Q: The target is a response regulator from Flavobacteriaceae, and the sequence may cover just one domain of it.
Target sequence: MKEIFIVEDDQDIRELIELLLSDAYTVRSFPNAERFKNSIATGRPDLILMDIMLPDGNGQEMCKKLAQNKETNEIPVILMSAHTDIVDETACDFIAKPFDVDDLLLRIEKHINA
Starting binder, a minibinder: RISIKEIQLIRFIRYIIRFLRNRSSARFSFSPSHKRKRARKLRRIIERLRRPLSGDKKVQRILEILLRAPDA

Co-folded model of the target and the binder:
């Protein structure tokens, strides 16, 4: 099974995304950038789903750093945005909140099967 | 008014309920025990959420509809 890392600081949203995806994927979720950074240092998922606005970081900047690292630059990243003004142009895919669940699942499948 | 977070929560919950009840979906393999475990997890999440959403009568009514899923 493919593995997905989720970075989402809201416990309710994080747990619902885990429940949604765990039928088809192995899922690990993190409440903040620090926990994610610790895990990505020793493990490589097949896709990262990450909030732009994190309590201890910015997901768009983290996506840029992942793209610059040879060990992580092939991992697809989908950014979750609550503000359209923050995400004008980005190298990473994004989905704006509130999003349709089918749209999220289609984007995940597209990237993982690419 | 319903916040962006509340809209997103409701969309996830509605989708997961529909997914768990649709036995004809061939995309994933399902065992009865696996579905029951996931249904219990979803119920715990919904019960936790009812307290912060209780101030808006429209949201409360939507959650009541979603929580009226028949017992397995």
């Amino acid at each position: 099974m493919k593995e997905i890392f989720i970075v989402e600081d809201d416990q309710d949203i994080r747990e619902l995304i885990e429940l949604l995806l765990s039928d088809a994927y192995t899922v690990r979720s993190f409440p903040n950038a620090e926990r994610f950074k610790n895990s990505i240092a020793t493990g490589r998922p097949d896709l990262i789903l990450m909030d732009i606005m994190l309590p201890d970081g910015n997901g768009q900047e983290m996506c840029k750093k992942l793209a610059q690292n040879k060990e992580t630059n092939e991992i697809p990243v989908i950014l979750m945005s609550a503000h359209t003004d923050i995400v004008d142009e980005t190298a990473c895919d994004f989905i704006a909140k509130p999003f349709d669940v089918d749209d999220l699942l289609l984007r995940i499948e597209k990237h993982i099967n690419a | 008014r319903i916040s962006i977070k509340e809209i997103q929560l409701i969309r996830f919950i509605r989708y997961i309920i529909r997914f768990l009840r649709n036995r004809s979906s061939a995309r994933f393999s399902f065992s009865p025990s696996h579905k029951r475990k996931r249904a219990r997890k979803l119920r715990r999440i919904i019960e936790r959420l009812r307290r912060p959403l209780s101030g808006d009568k429209k949201v409360q009514r939507i959650l009541e509809i979603l929580l009226r899923a028949p017992d397995a």
How does this starting design sit on the target?

A: It lays two helices against the target, in a computed model. Helix 1 of the binder runs along the target's K97 to D100 loop and its neighboring nonpolar patch. There, binder I4 and I7 rest on target P98, F12 nestles among target L16, I17, L20, F99 and V101, and Q8 hydrogen-bonds to the backbone of target F99. Helix 2 of the binder lies over a more acidic stretch, where R38 pairs with target D23 and R48 with target D12 and E15. Everything here, poses and outcomes alike, comes from a structure prediction model's judgment of the interface; nothing is measured in a lab. Each replacement is made on the best design so far, the baseline.

Q: Trial 1 is R11Y, in helix 1. Is this variant predicted to be worse at binding the target than the baseline?

A: Yes, it is predicted to be far worse, so R11 stays. In the baseline, R11 hydrogen-bonds to the backbone of target P98, rests against that proline and forms a salt bridge with target D100. With Y11 the model settles on no reliable placement, so there are no new contacts to read. A likely factor is charge: tyrosine has none to offer D100.

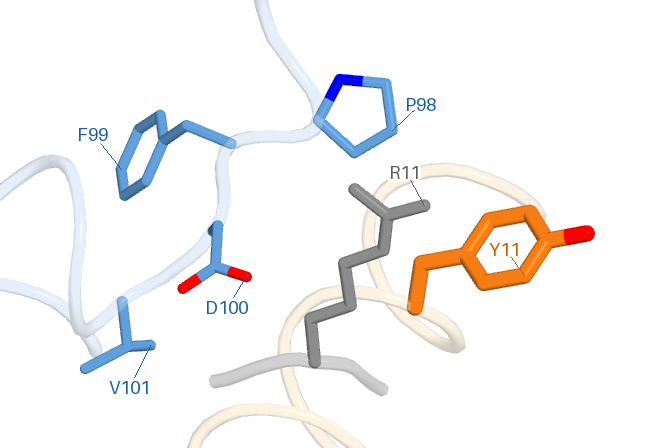
Close-up of R11Y with the old side chain in gray, the new one in orange and target residues P98, F99, D100 and V101 in blue. Throughout, dashed lines are the polar contacts of just the one model drawn; the text follows the consensus of the predictions, so the two can differ.

Q: Trial 2 is R48Y, in helix 2. Is it a predicted improvement over the baseline?

A: No, it's a large step backward in the prediction, and the baseline is unchanged. R48 forms salt bridges with target D12 and E15. Y48 brings an aromatic ring but no positive charge, which probably leaves those two acids without a partner. The model has no trustworthy pose for the variant.

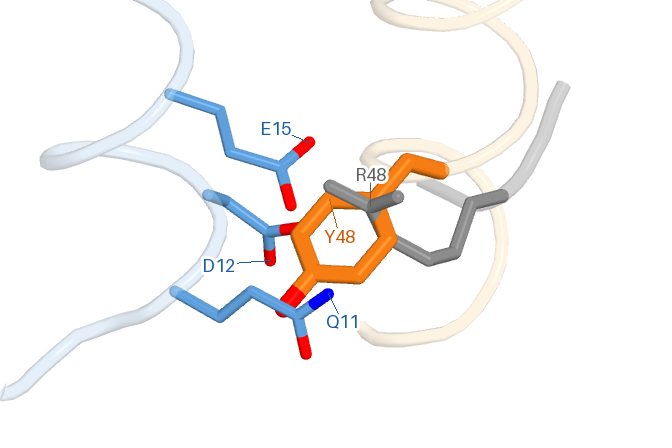
Close-up of R48Y, with the variant laid onto the earlier design's pose, near target residues Q11, D12 and E15.

Q: Trial 3 is R48P, at the same position. Which way is binding to the target predicted to move?

A: Downward: predicted binding deteriorates greatly, and R48 is kept. The same salt bridges to target D12 and E15 are at stake, and proline's small, uncharged side chain cannot form them. That probably matters here, though proline also fits poorly within a helix, and the model's unsettled pose doesn't separate the two effects.

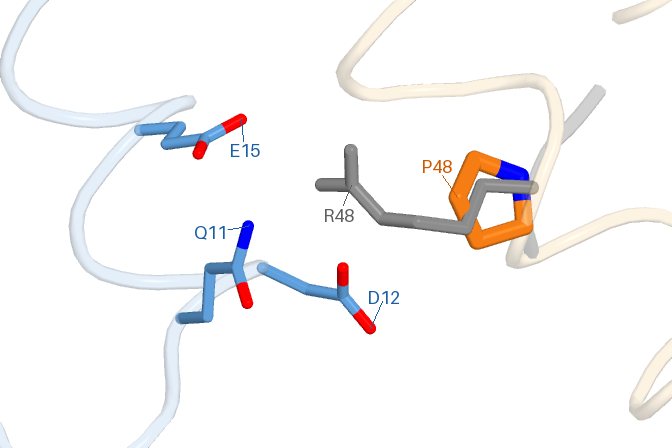
Close-up of R48P near target residues Q11, D12 and E15.

Q: Trial 4 is H34Y, at the start of helix 2. If adopted, would it be worth keeping for predicted binding?

A: No, predicted binding declines sharply with it, and H34 remains. The contacts don't explain this. H34 has no steady contact with the target in the baseline, and the model cannot place the Y34 variant with any certainty. Tyrosine is larger than histidine, but whether size is the problem stays open.

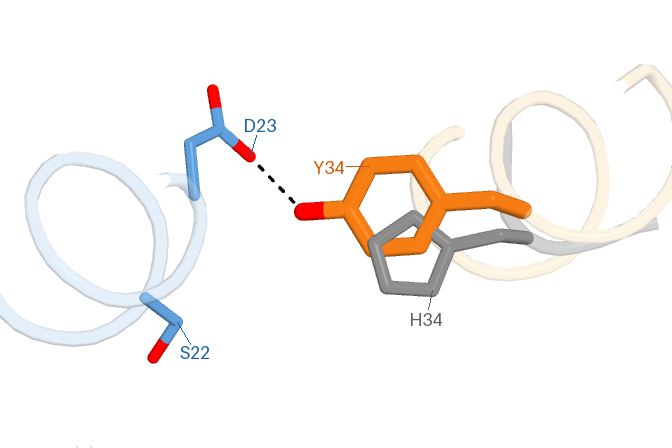
Close-up of H34Y near target residues S22 and D23.

Q: Trial 5 is K5R, in helix 1, a swap of one positive side chain for another. What is the predicted consequence for target engagement?

A: Probably stronger engagement; the variant is predicted to be better and becomes the new baseline. K5 forms a salt bridge with target D10 and lies against it. R5 keeps both contacts and adds a salt bridge with target D12. Arginine's broader charged group probably helps it serve two acids at once. Elsewhere, binder R48 now also touches target Q11.

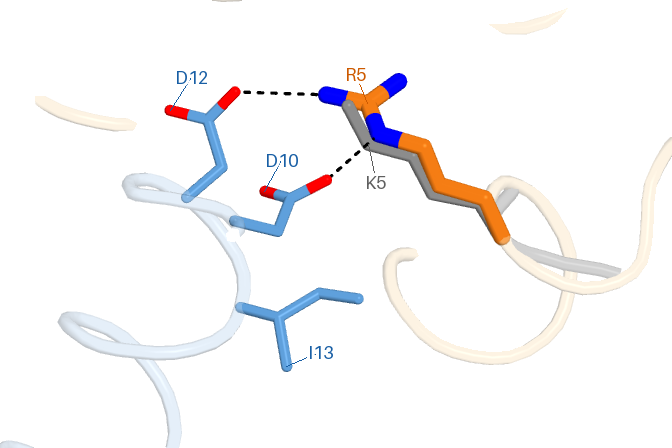
Close-up of K5R near target residues D10, D12 and I13.

Q: Trial 6 is R48K, which keeps the positive charge in helix 2. Is it likely to make the binder stickier toward the target?

A: No, it is likely much less sticky, by the prediction, so R48 stays. In the baseline R48 contacts target Q11 and bridges to both D12 and E15. Lysine has the right charge but a smaller charged group, which may serve two acids less well. That is a tentative reading, since the model offers no dependable pose for K48. Charge alone, at least, doesn't rescue this position.

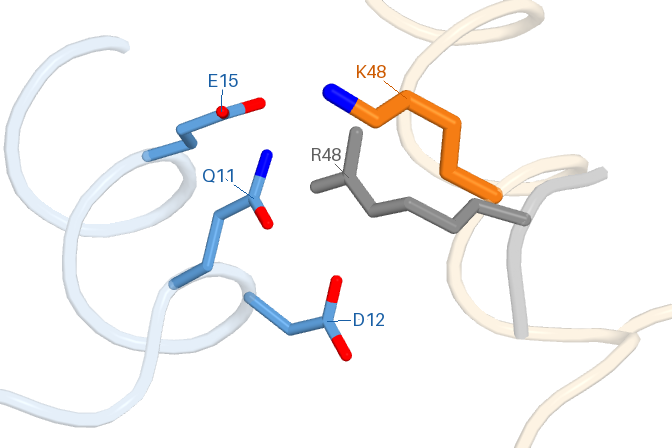
Close-up of R48K, with the variant laid onto the earlier design's pose, near target residues Q11, D12 and E15.

Q: Trial 7 is K41E, a charge reversal in helix 2. Is this variant predicted to be worse at binding than the baseline?

A: Yes, it is predicted to be far worse, and K41 is retained. K41 forms a salt bridge with target E18 and lies against target L19. E41 would put a negative charge beside a negative residue, so repulsion is the likely trouble. The model finds no pose it trusts for this variant.

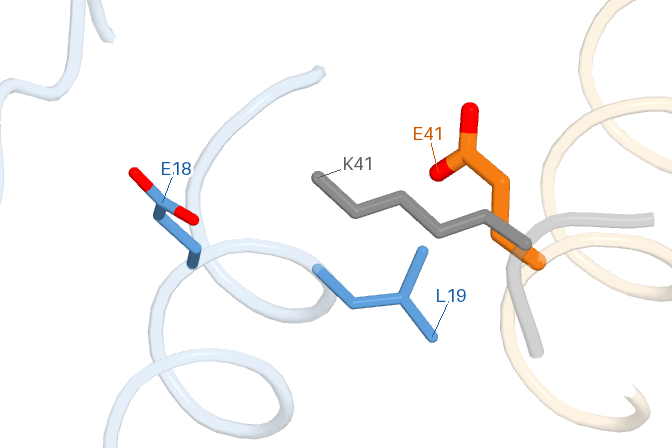
Close-up of K41E near target residues E18 and L19.

Q: Trial 8 is N22R, in the loop between the helices. Is it a predicted improvement over the baseline?

A: No, it's on par in the prediction, and the baseline keeps N22. Neither N22 nor R22 has a steady contact with the target. An added positive charge probably does little where it meets no partner.

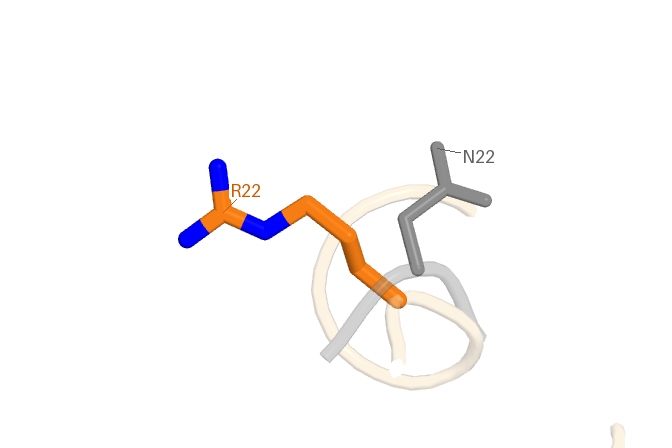
Close-up of N22R, with no target residue close enough to be drawn.

Q: Trial 9 is Q8F, in helix 1. Which way is binding to the target predicted to move?

A: Downward: predicted binding deteriorates greatly, so Q8 stays. Q8 hydrogen-bonds to the backbone of target F99 and touches that residue. F8 makes more contacts of the nonpolar kind, reaching target I13, K97, P98 and F99, yet it cannot replace the side chain's hydrogen bond. Binder R11 also loses its hydrogen bond to the backbone of F99, and binder I4 loses its contact with K97. Lost polar contacts probably outweigh the added greasy surface.

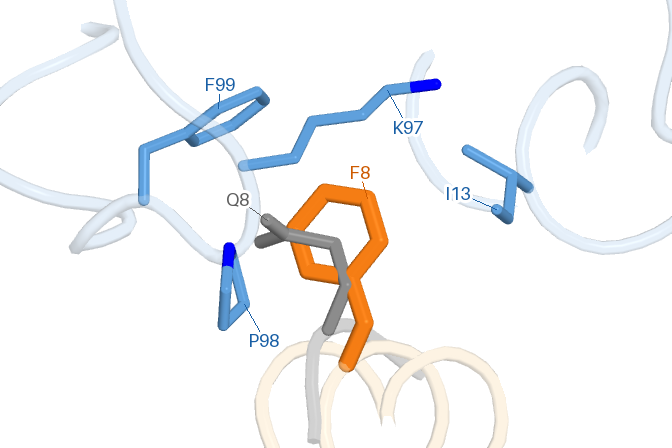
Close-up of Q8F near target residues I13, K97, P98 and F99.

Q: Trial 10 is Y15R, also in helix 1. If adopted, would it be worth keeping for predicted binding?

A: No, predicted binding declines sharply with it, and Y15 remains. Y15 lies against target L20, V101 and L105 and hydrogen-bonds to target D102. An arginine might seem suited to that aspartate, but the model gives R15 no confident placement. One possible reason is that a charged side chain suits the surrounding nonpolar residues poorly.

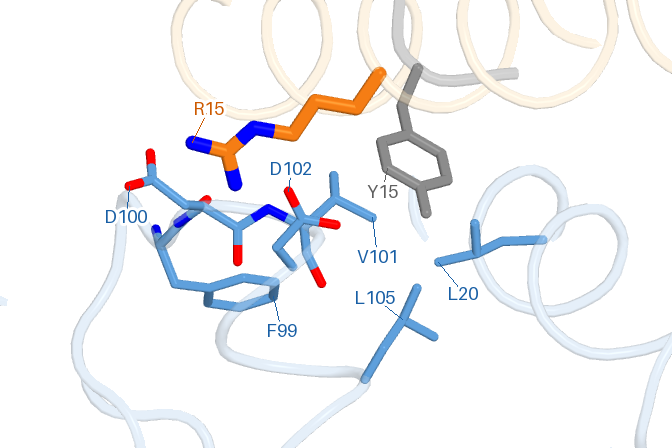
Close-up of Y15R, with the variant laid onto the earlier design's pose, near target residues L20, F99, D100, V101, D102 and L105.

Q: Trial 11 is F19M, toward the end of helix 1. What is the predicted consequence for target engagement?

A: Probably stronger engagement; the variant is predicted to be better and becomes the new baseline, alongside the earlier K5R. The contacts don't clearly explain why. F19 rests against target D23, whereas M19 only grazes target L20 and D23. Binder I16 gains a contact with target L16, while R5 loses its close packing against D10. Methionine is nonpolar but not aromatic, and nothing in the modelled contacts shows an obvious advantage in that.

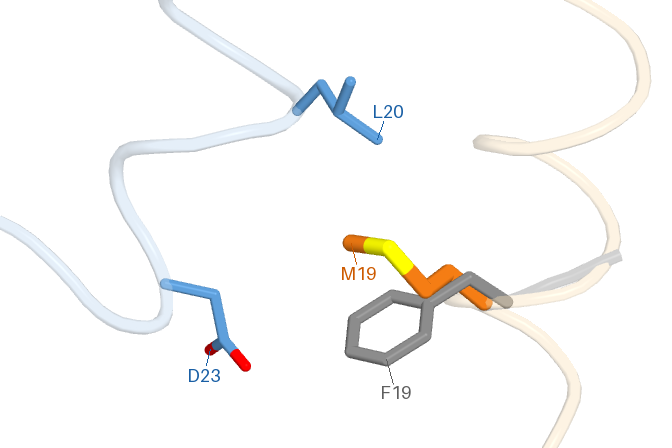
Close-up of F19M near target residues L20 and D23.

Q: Trial 12 is R48T, back in helix 2. Is it likely to make the binder stickier toward the target?

A: No, it is likely much less sticky, by the prediction, and R48 is kept. R48 still touches target Q11 and bridges to D12 and E15. Threonine is short and uncharged, so it probably cannot replace those salt bridges. Again the model reaches no reliable pose.

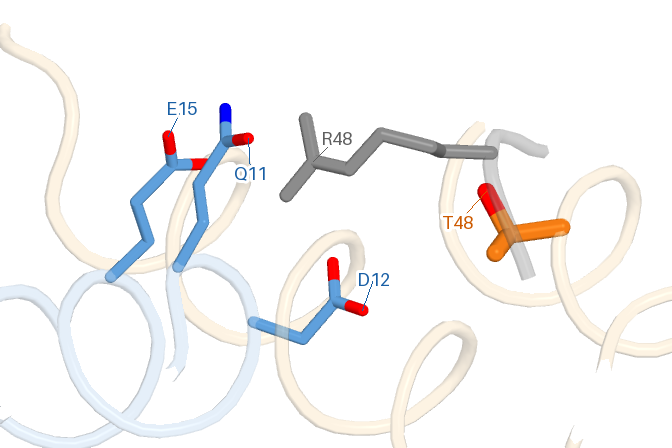
Close-up of R48T, with the variant laid onto the earlier design's pose, near target residues Q11, D12 and E15.

Q: Trial 13 is R38V, in helix 2. Is this variant predicted to be worse at binding than the baseline?

A: Yes, it is predicted to be plainly worse, and R38 stays. R38 forms a salt bridge with target D23 and lies against D23 and L19. V38 touches only target L20, and the whole binder shifts. Binder R11, F12 and Y15 pick up contacts, but I4 leaves K97 and P98, and R5 loses its salt bridge with D12. Losing the positive charge near D23 is a probable cause.

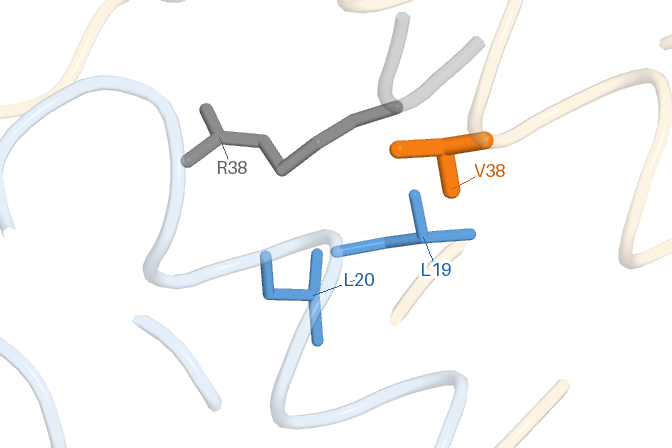
Close-up of R38V, with the old binder laid onto the new pose, near target residues L19 and L20.

Q: Trial 14 is K41P, also in helix 2. Is it a predicted improvement over the baseline?

A: No, it's a large step backward in the prediction, and K41 remains. K41 rests on target L19 in this baseline; P41 has no steady contact. The binder shifts, and although R11 gains a contact with target P98, it loses its hydrogen bond to the backbone of F99. Binder L9 and I13 also lose contacts with D12 and L16. Proline lacks lysine's long, charged side chain, which probably contributes.

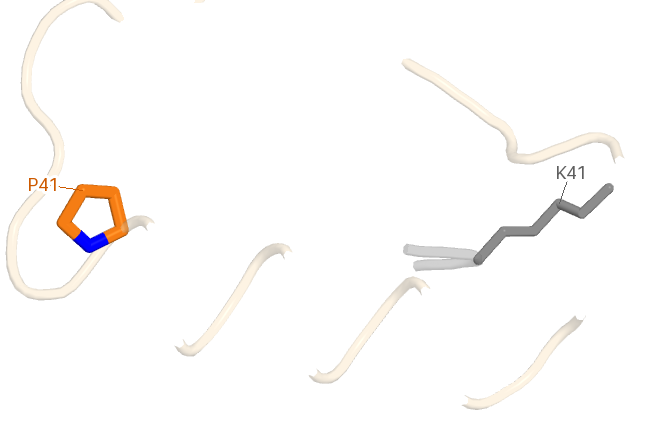
Close-up of K41P, with the old binder laid onto the new pose and no target residue close enough to be drawn.

Q: Trial 15 is Y15Q, in helix 1. Which way is binding to the target predicted to move?

A: Upward: predicted binding improves, and Q15 joins R5 and M19 in the new baseline. Q15 keeps the hydrogen bond to target D102 and the contacts with L20 and V101, giving up only L105. Being polar yet uncharged probably lets it suit this mixed spot. Elsewhere, binder M19 now rests on target L20 and F28 on L106, which may also help.

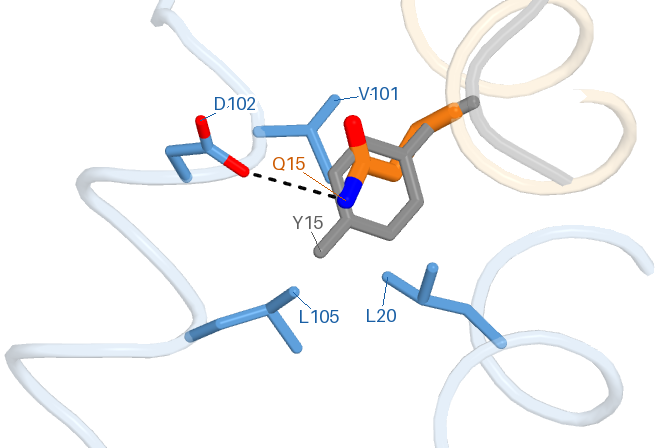
Close-up of Y15Q near target residues L20, V101, D102 and L105.

Q: Trial 16 is Q8E, in helix 1. If adopted, would it be worth keeping for predicted binding?

A: No, predicted binding plainly declines with it, so Q8 stays. E8 gains a salt bridge with target K97 and touches I13, but it loses Q8's hydrogen bond to the backbone of F99. Binder I4 and I7 also lose their contacts with P98. Q15 gains hydrogen bonds to the backbone of F99 and V101, and M19 reaches L105. As with Q8F, the missing hydrogen bond from position 8 is a likely cost.

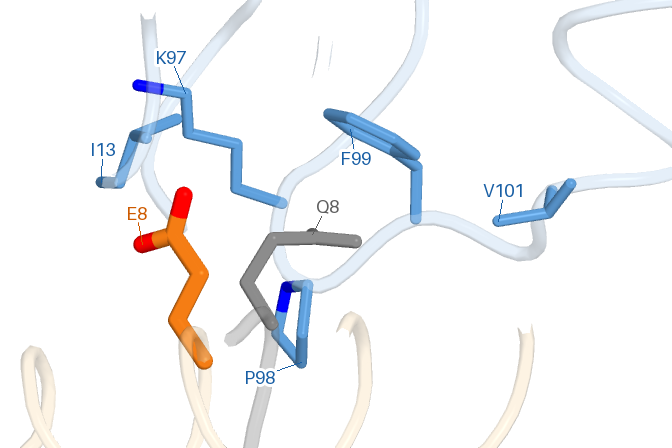
Close-up of Q8E near target residues I13, K97, P98, F99 and V101.

Q: Trial 17 is S33R, at the start of helix 2. What is the predicted consequence for target engagement?

A: Probably no real change in engagement, and the baseline keeps S33. Neither S33 nor R33 holds a steady contact with the target, so the new charge probably has nothing to work on.

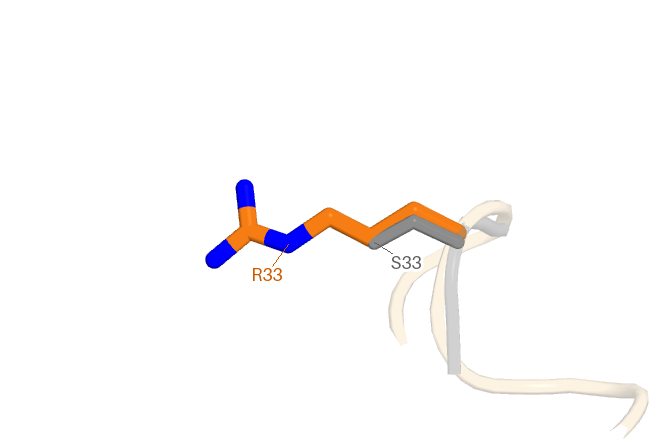
Close-up of S33R, with no target residue close enough to be drawn.

Q: Trial 18 is R48V, in helix 2. Is it likely to make the binder stickier toward the target?

A: No, it is likely much less sticky, by the prediction, and R48 is kept. V48 has no steady contact, so the links to target Q11, D12 and E15 are gone. The binder shifts: R5, M19 and L63 gain contacts, but R11 loses its hydrogen bond to the backbone of F99, Q15 loses the one to D102, and I13 leaves L16. An uncharged valine probably cannot hold this acidic spot.

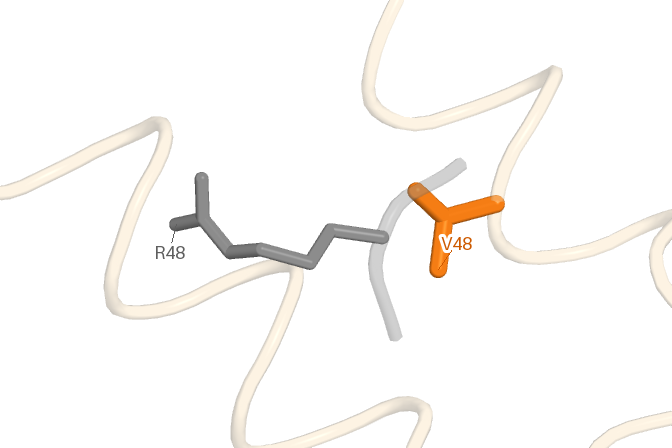
Close-up of R48V, with the old binder laid onto the new pose and no target residue close enough to be drawn.

Q: Which design is the overall best, then?

A: The one carrying K5R, F19M and Y15Q, predicted to be far better than the start.
Final binder: RISIREIQLIRFIRQIIRMLRNRSSARFSFSPSHKRKRARKLRRIIERLRRPLSGDKKVQRILEILLRAPDA

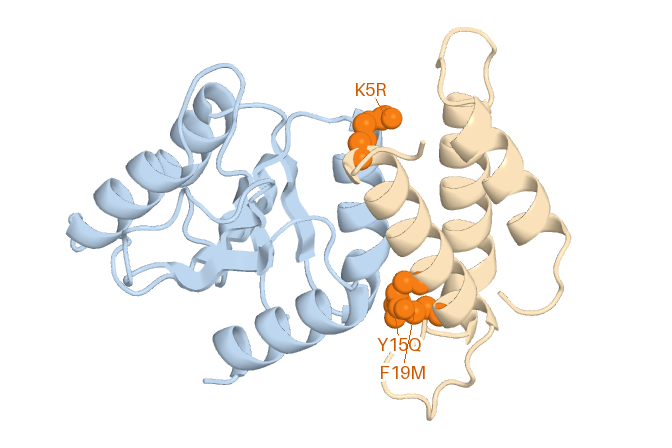
The whole final complex, with the target in pale blue, the binder in pale orange and the side chains that differ from the start as orange spheres.

Q: What does this target want from a binder?

A: The predictions favor a nonpolar ridge flanked by well-placed polar and positive side chains. In helix 1, I4, I7, L9, F12, I13 and I16 cover target P98, I13, L16 and L20, among others; none of these is varied, so their importance is inferred from contacts alone. Position 8 favors glutamine, which hydrogen-bonds to the backbone of F99; both phenylalanine and glutamate fare worse. Position 15 favors glutamine over tyrosine, and tyrosine over arginine. Position 19 favors methionine over phenylalanine, for reasons that stay unclear.

Positive charge matters where target acids wait. Arginine is favored over lysine at position 5, near D10 and D12. At position 48, facing D12 and E15, every replacement tried is predicted to be far worse, lysine included. R11, R38 and K41 also look worth keeping, though fewer alternatives are tested there. H34 is best left alone too: in the final model it hydrogen-bonds to D23, but why tyrosine fails is unresolved.

What to avoid, by these predictions, is losing those charges, placing a negative one beside the target's acids, or trading a hydrogen bond for greasy surface at position 8. Extra arginines aren't a remedy in themselves: they are predicted to change little at positions 22 and 33, away from the target, and to do harm at 15.